Q: What is the target?

A: It is a nucleotide-binding protein from Paracidobacterium acidisoli, or possibly one domain of it. The site combines the start of its chain, nearby strands, and a hydrophobic helical patch with the loop that follows.

Q: The target sequence is MSTETEKGLVIDANILIRAVFGRRVRRILETSDKAVFCCPEFCIEEARKRIPVIAERQSRDRHLSLLALDKVSLLITPVQEDFYQSLYADANARIASRDPDDWPIVATALFLNLAIWTEDLDFFGCGLPTWTTDRVEIYLRD

The starting binder, a nanobody numbered sequentially along its chain, is QVQLVETGGGLVQPGGSLRLSCTASGFTSTFVLRTWYRQAPGKQRELVAVINSDDGHTNYTDSVRGRFTISRDNTKNMVYLQMNSLKPEDTAVYYCNVNLSSSWGQGTQVTVSS

In silico complex, binder last:
Amino acid sequence: MSTETEKGLVIDANILIRAVFGRRVRRILETSDKAVFCCPEFCIEEARKRIPVIAERQSRDRHLSLLALDKVSLLITPVQEDFYQSLYADANARIASRDPDDWPIVATALFLNLAIWTEDLDFFGCGLPTWTTDRVEIYLRD
Amino acid sequence: QVQLVETGGGLVQPGGSLRLSCTASGFTSTFVLRTWYRQAPGKQRELVAVINSDDGHTNYTDSVRGRFTISRDNTKNMVYLQMNSLKPEDTAVYYCNVNLSSSWGQGTQVTVSS
């Protein structure tokens, strides 16, 4: 009897934004029933701030884009800062030389021992498994 | 739908110990995350402990680190929380959870009082 282990991923704000404006990331989120997607709560706030600006630049309706974020966010579990804040020193040591603002993603992944889904090269080499969108379906498939 | 049942709560004096148990049913796969949360009266539900099913990696909120131990028995689909050196501020309803989901059981009351 086979027991299939579900998969878990921590995502960054850019993955959320890509899910709002593109279909590939959104499809992966919507169809991966056996996976857990989470992010630092801050990432949802960051996406909410950036989406209106991006929508204007792309000649898209900002209101509809924010509604799409609301729908995408239902597929993502926010992780409160109080959970991962104690890992600041370790997370910062792994990422600060590249982008000090990314420590919450690393800290969340360390706290939960999960892989990271991102397009940002700064996460590669932080000591946690990291997947780009082109490759994440390999991880999720099996 | 996953069903969660918490047991093992009770009344205990400060410095005492309790062991909580969680059963999960209604599932067909191994959950990647198993967690304990607690909710004290008038407060938000807070994460207490997490265990990653793949390698047994654990983590804890600072207020319980060194006093509480989360563990699992995947063959029985059980998760446990051993609570030692209990304090009055640990008084709460304790809930287990799978995969950080929005699905909750009834919880089990832990009361620490002198």

How do they meet?

A: Every structure and binding effect here comes from computation, not measurement. The binder's CDR1 runs along target E4 to E6, its CDR2 covers target F111 to N113, and its CDR3 reaches target E6, V36 and T77. Its framework residues Y37 and L47 rest on target F83.

Q: Each trial mutates the working design, the best binder so far. Does V50D in CDR2 make it a worse binder?

A: Yes, it is predicted to bind far worse. V50 sits against target F111 and L112, and with aspartate no reliable pose emerges. Burying a charge against these hydrophobic side chains is probably costly.

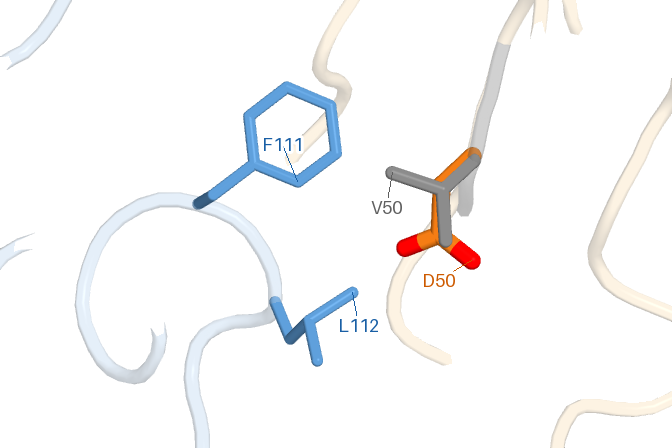
V50D is overlaid on the earlier pose beside target F111 and L112, with the old side chain gray, the new one orange and the target's residues blue. Throughout, dashed lines are the polar contacts of just the one model drawn; the text follows the consensus of the predictions, so the two can differ.

Q: Tighter or looser binding after T30H in CDR1?

A: Looser, by prediction. T30 forms backbone-to-backbone hydrogen bonds with target E4 and E6 and leans on T5. Histidine only grazes that stretch, and binder S29 loses its hold on target E6. The bulkier ring may keep the backbones from pairing.

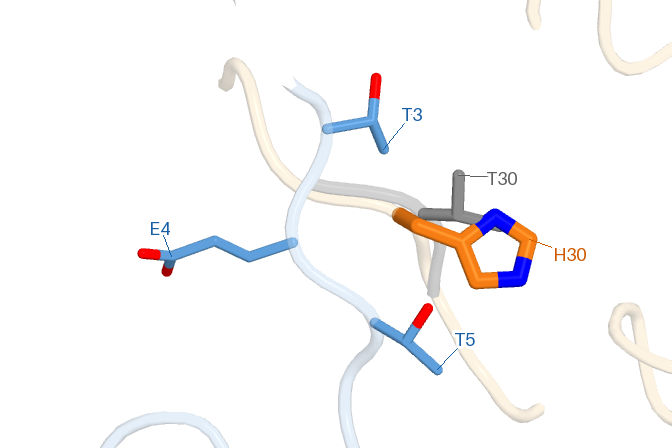
T30H is shown with target T3, E4 and T5.

Q: Rank N99M, in CDR3, against the working design: which binds more strongly?

A: The working design, by a wide predicted margin. N99 hydrogen-bonds to target E6 and touches V36, while the variant has no dependable pose. Methionine cannot donate that side-chain hydrogen bond, a likely reason.

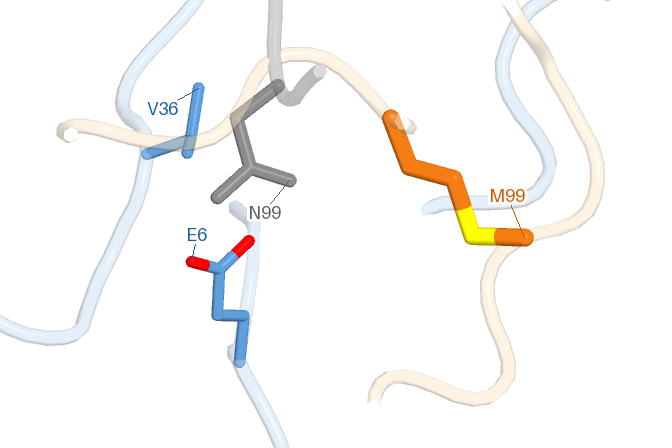
N99M is shown with target E6 and V36.

Q: Which word fits binding with N52Y in CDR2, stronger or weaker?

A: Weaker, and the predicted drop is large. The small amide of N52 hydrogen-bonds to the backbone of target L112 and N113. Tyrosine leaves the pose uncertain, probably because its ring cannot fit so close to that backbone.

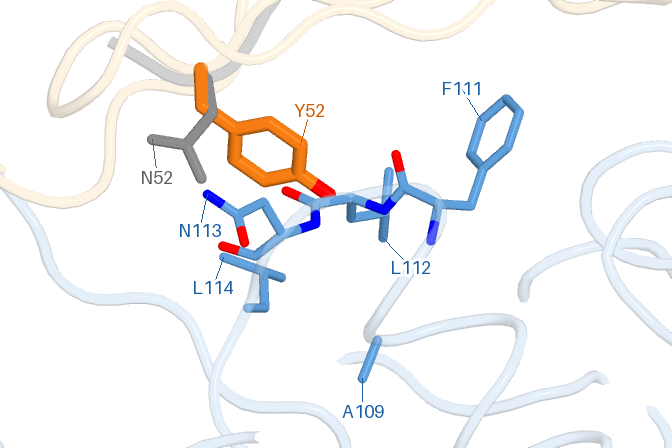
N52Y is overlaid on the earlier pose near target L112, N113 and L114.

Q: What is the impact of L33V in CDR1 on binding strength?

A: Predicted strength decreases. L33 nestles against target L112 and L114, whereas valine only brushes L112. It is still hydrophobic, but apparently too short.

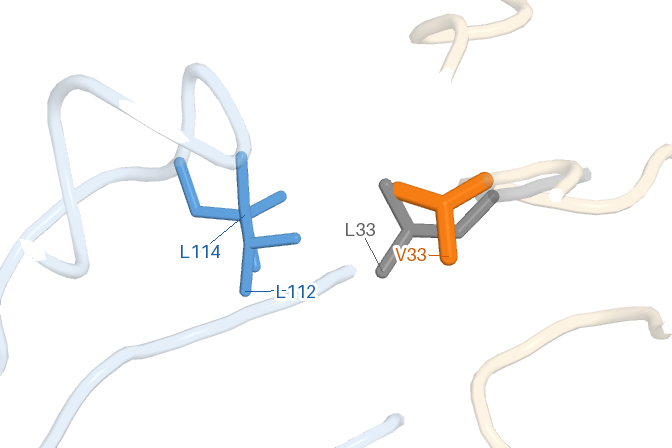
L33V is shown with target L112 and L114.

Q: Is T30Y+V32S, both in CDR1, a favourable change?

A: No, it is predicted to be highly unfavourable, with no convincing pose. Tyrosine may disturb the backbone pairing at T30, and serine offers less nonpolar surface where V32 meets target E6 and V36. Their separate effects are unknown.

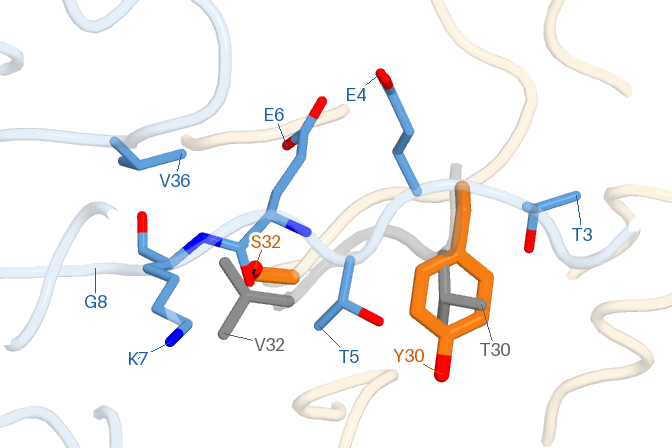
T30Y+V32S is shown with target T3 through G8 and V36.

Q: Does T30L+N52T make a worse binder?

A: Yes, it is expected to bind worse. L30 keeps the backbone bond to target E6 but loses the one to E4. T52 hardly reaches target L112 and N113, whose backbone asparagine binds. Either loss could be responsible.

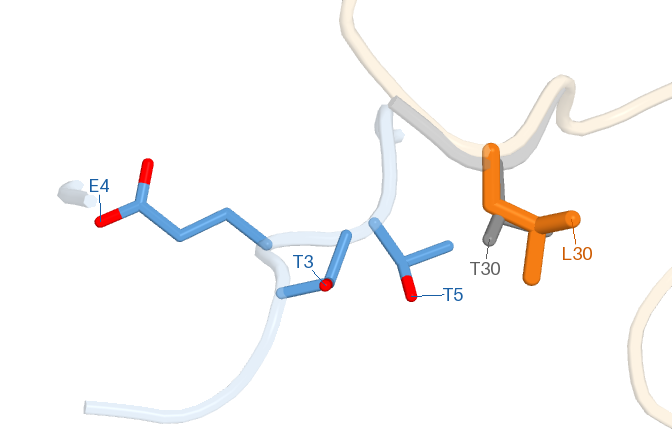
T30L is shown with target T3, E4 and T5.

Q: Tighter or looser after V32R+V50L?

A: Much looser in the prediction, and the pose is unresolved. Arginine brings a long, charged side chain next to target V36, while leucine may crowd target F111 and L112, where valine fits. The trial cannot separate the two.

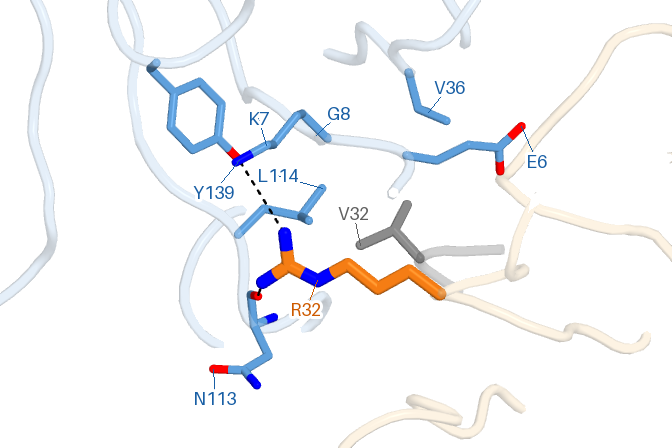
V32R is shown with target residues including E6, K7, V36 and L114.

Q: Which ranks higher for binding, H57N in CDR2 or the working design?

A: The working design is predicted to be far stronger. Asparagine still touches target N113, as histidine does, but other contacts vanish: binder D55's hydrogen bond to target N113, V50's contact with target L112, and S29's packing against target E6. The ring may help seat its neighbours.

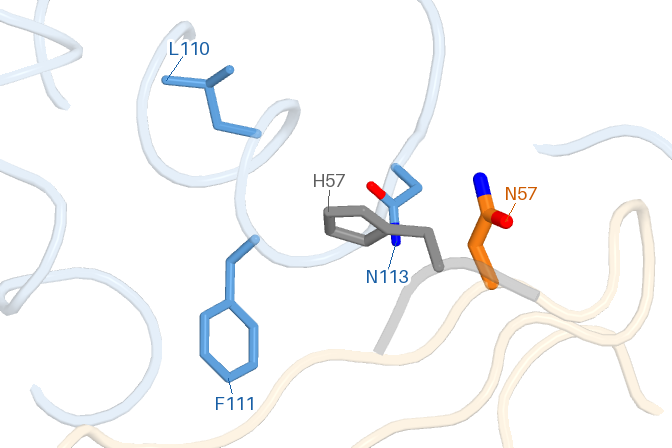
H57N is shown with target L110, F111 and N113.

Q: Stronger or weaker with D55V in CDR2?

A: Weaker, as modelled. D55 hydrogen-bonds to target N113, and valine makes only glancing contact. An amide partner seems to call for a polar group, which valine lacks.

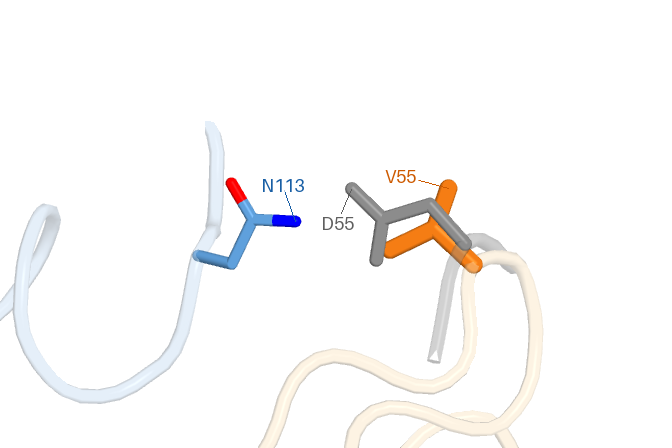
D55V is shown with target N113.

Q: How does V32L affect binding strength?

A: Predicted strength increases. Leucine keeps valine's contacts with target E6 and V36, reaches K7, and gains a hydrogen bond from its backbone to E6. Binder H57 also picks up a bond to the backbone of target F111, though S29 lets go of target E6. The longer side chain seems to fill the space better, and V32L joins the working design.

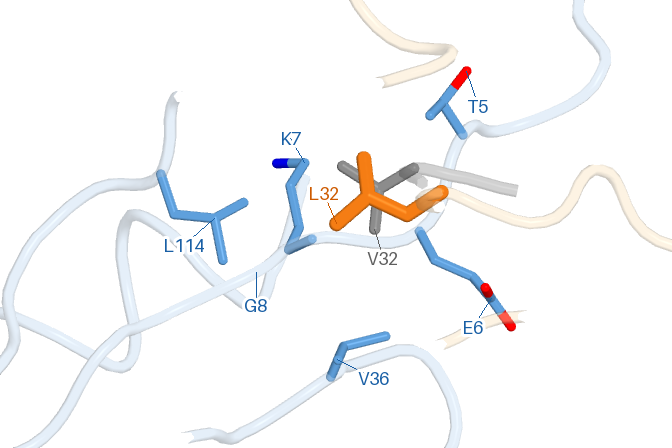
V32L is shown with target residues including E6, K7 and V36.

Q: Is N52Y favourable on this new background?

A: No, the prediction is again strongly unfavourable. N52 still binds the backbone of target L112 and N113, and tyrosine gives no trustworthy pose. The change in CDR1 apparently does nothing to make room for it.

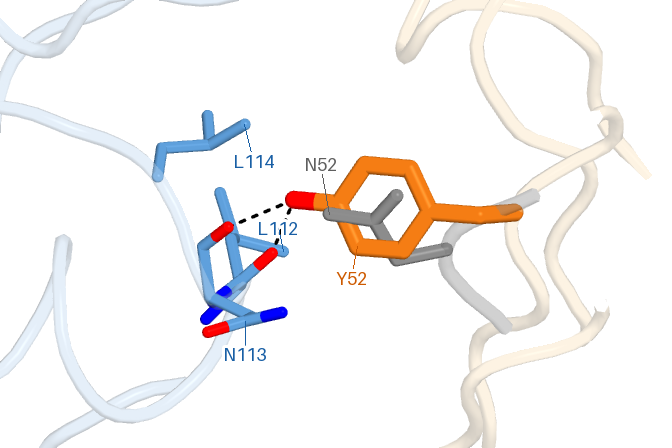
N52Y is shown with target L112, N113 and L114.

Q: Is the binder worse after H57F?

A: No, it is predicted to bind about the same. H57 here hydrogen-bonds to the backbone of target L110 and F111 and touches N113. Phenylalanine trades those bonds for packing across target F111, L112 and N113. Taken with H57N, this suggests that a ring matters more than polarity. The working design keeps histidine.

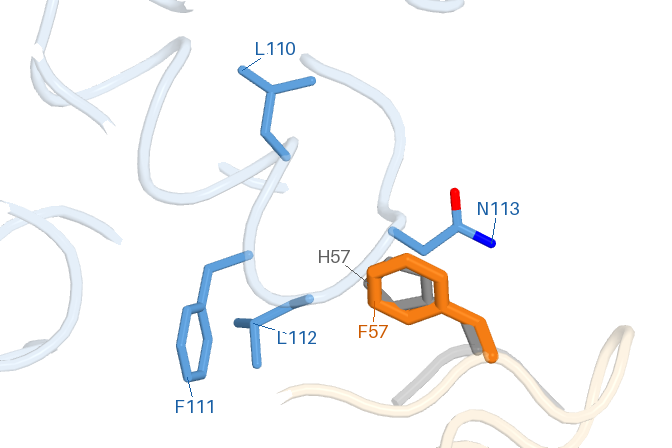
H57F is shown with target L110 through N113.

Q: Tighter or looser after D55T?

A: Tighter, according to the prediction. Threonine hydrogen-bonds to target N113, as aspartate does, and also packs against it, although binder H57 loses its bond to target F111. Threonine is shaped much like valine, so its hydroxyl probably explains their different outcomes. D55T is carried forward.

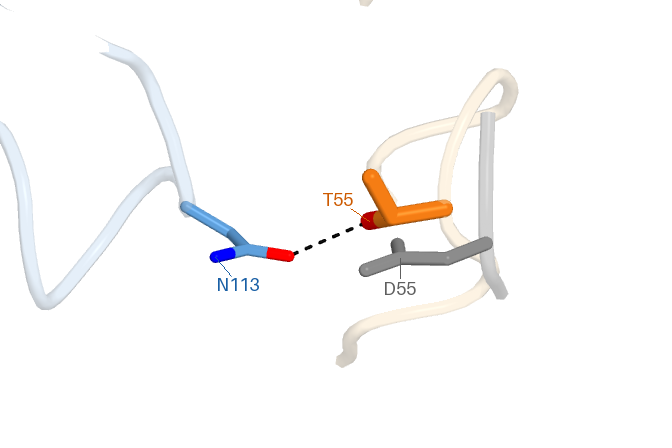
D55T is shown with target N113.

Q: Rank F31W+T55D, in CDR1 and CDR2, against the working design.

A: The working design is expected to bind far more strongly. F31 only skims target E6, and W31 gains a backbone-mediated hydrogen bond to it, but binder N99 loses its own bond to E6. D55 gives up threonine's packing on target N113. New contacts from binder S29, T30 and H57 to target D33, K34 and F111, respectively, do not compensate. Undoing D55T probably explains part of the drop, and tryptophan may add to it by shifting CDR1.

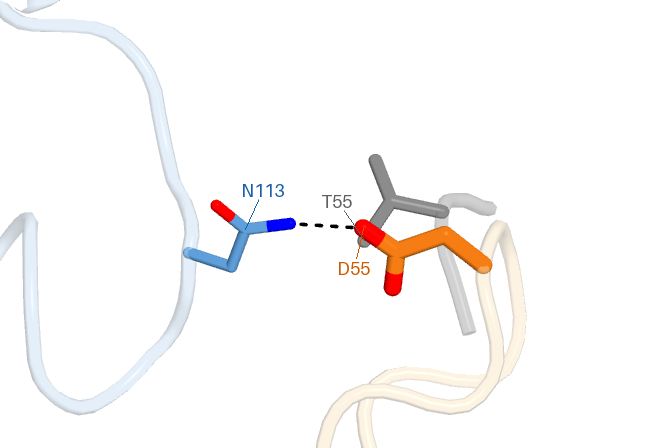
T55D is shown with target N113.

Q: Stronger or weaker with F31K+S53Q, also in CDR1 and CDR2?

A: Stronger, by prediction. Lysine replaces phenylalanine's marginal contact with a salt bridge to target E6. Position 53 is only just in touch with target T5, whether serine or glutamine. The charge pair is the likelier cause, but neither mutation is tested alone. Both enter the working design.

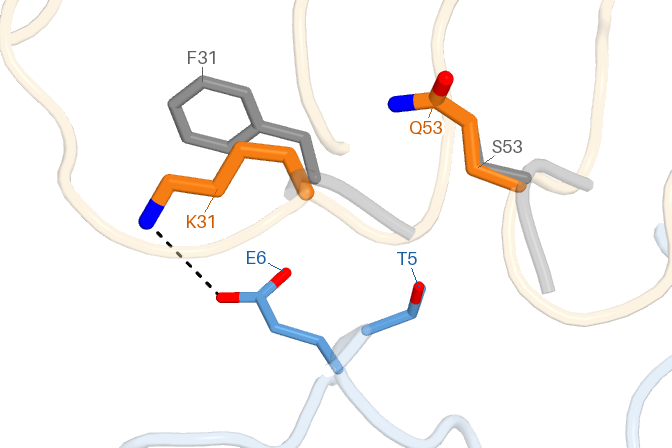
F31K+S53Q is shown with target T5 and E6.

Q: What does N59I in CDR2 do to binding strength?

A: Predicted strength falls sharply. N59 both lies against target F111 and hydrogen-bonds to its backbone, while the variant finds no credible pose. Isoleucine might suit the aromatic ring, but it would leave that backbone without its polar partner.

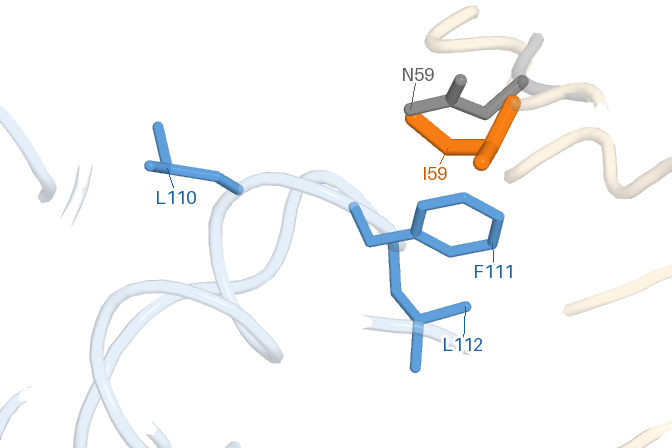
N59I is overlaid on the earlier pose beside target L110, F111 and L112.

Q: Is L33Y a favourable change?

A: No, it is computed to be very unfavourable. L33 rests on target L112, and with tyrosine the binder cannot be placed with confidence. Since valine also fares worse, the spot seems to suit a leucine-sized side chain.

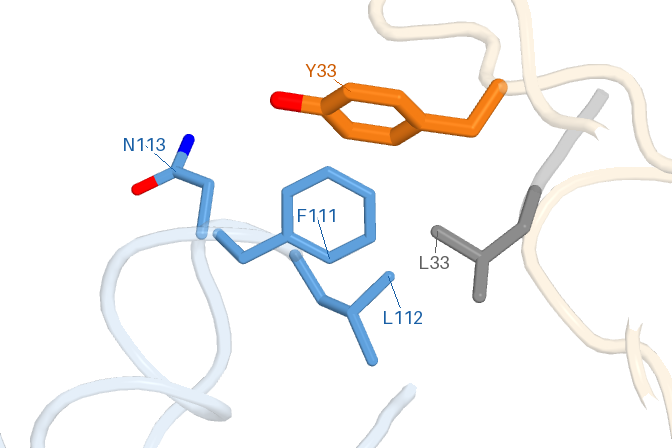
L33Y is shown with target F111, L112 and N113.

Q: Which design comes out best overall?

A: The one carrying F31K+V32L+S53Q+D55T. It is predicted to bind far better than the start, with a confidently modelled interface.

Its sequence is QVQLVETGGGLVQPGGSLRLSCTASGFTSTKLLRTWYRQAPGKQRELVAVINQDTGHTNYTDSVRGRFTISRDNTKNMVYLQMNSLKPEDTAVYYCNVNLSSSWGQGTQVTVSS

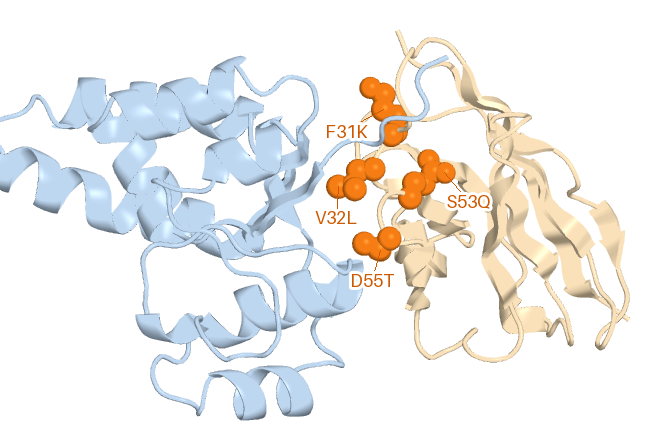
The whole final complex shows the target in pale blue and the binder in pale orange, with side chains that differ from the start as orange spheres.

Q: What does this target want from a binder?

A: Along the start of the target's chain, the predictions favour backbone pairing, with threonine at binder position 30 and leucine at 32. Target E6 suits polar partners: binder N99 and probably K31.

Around target F111 and L112, they favour fitted hydrophobic side chains, binder L33 and V50. Binder N52 and N59 supply small amides for the target's backbone, while target N113 is best served by threonine at binder position 55 and a ring, histidine or phenylalanine, at 57. Binder Y37, L47 and L100 cover target F83 in the final model, though no trial tests them.

The predictions argue against a negative charge at binder position 50, bulky rings at 30, 33 or 52, shorter side chains at 33 or 57, and nonpolar replacements for the hydrogen-bonding residues at 55, 59 and 99.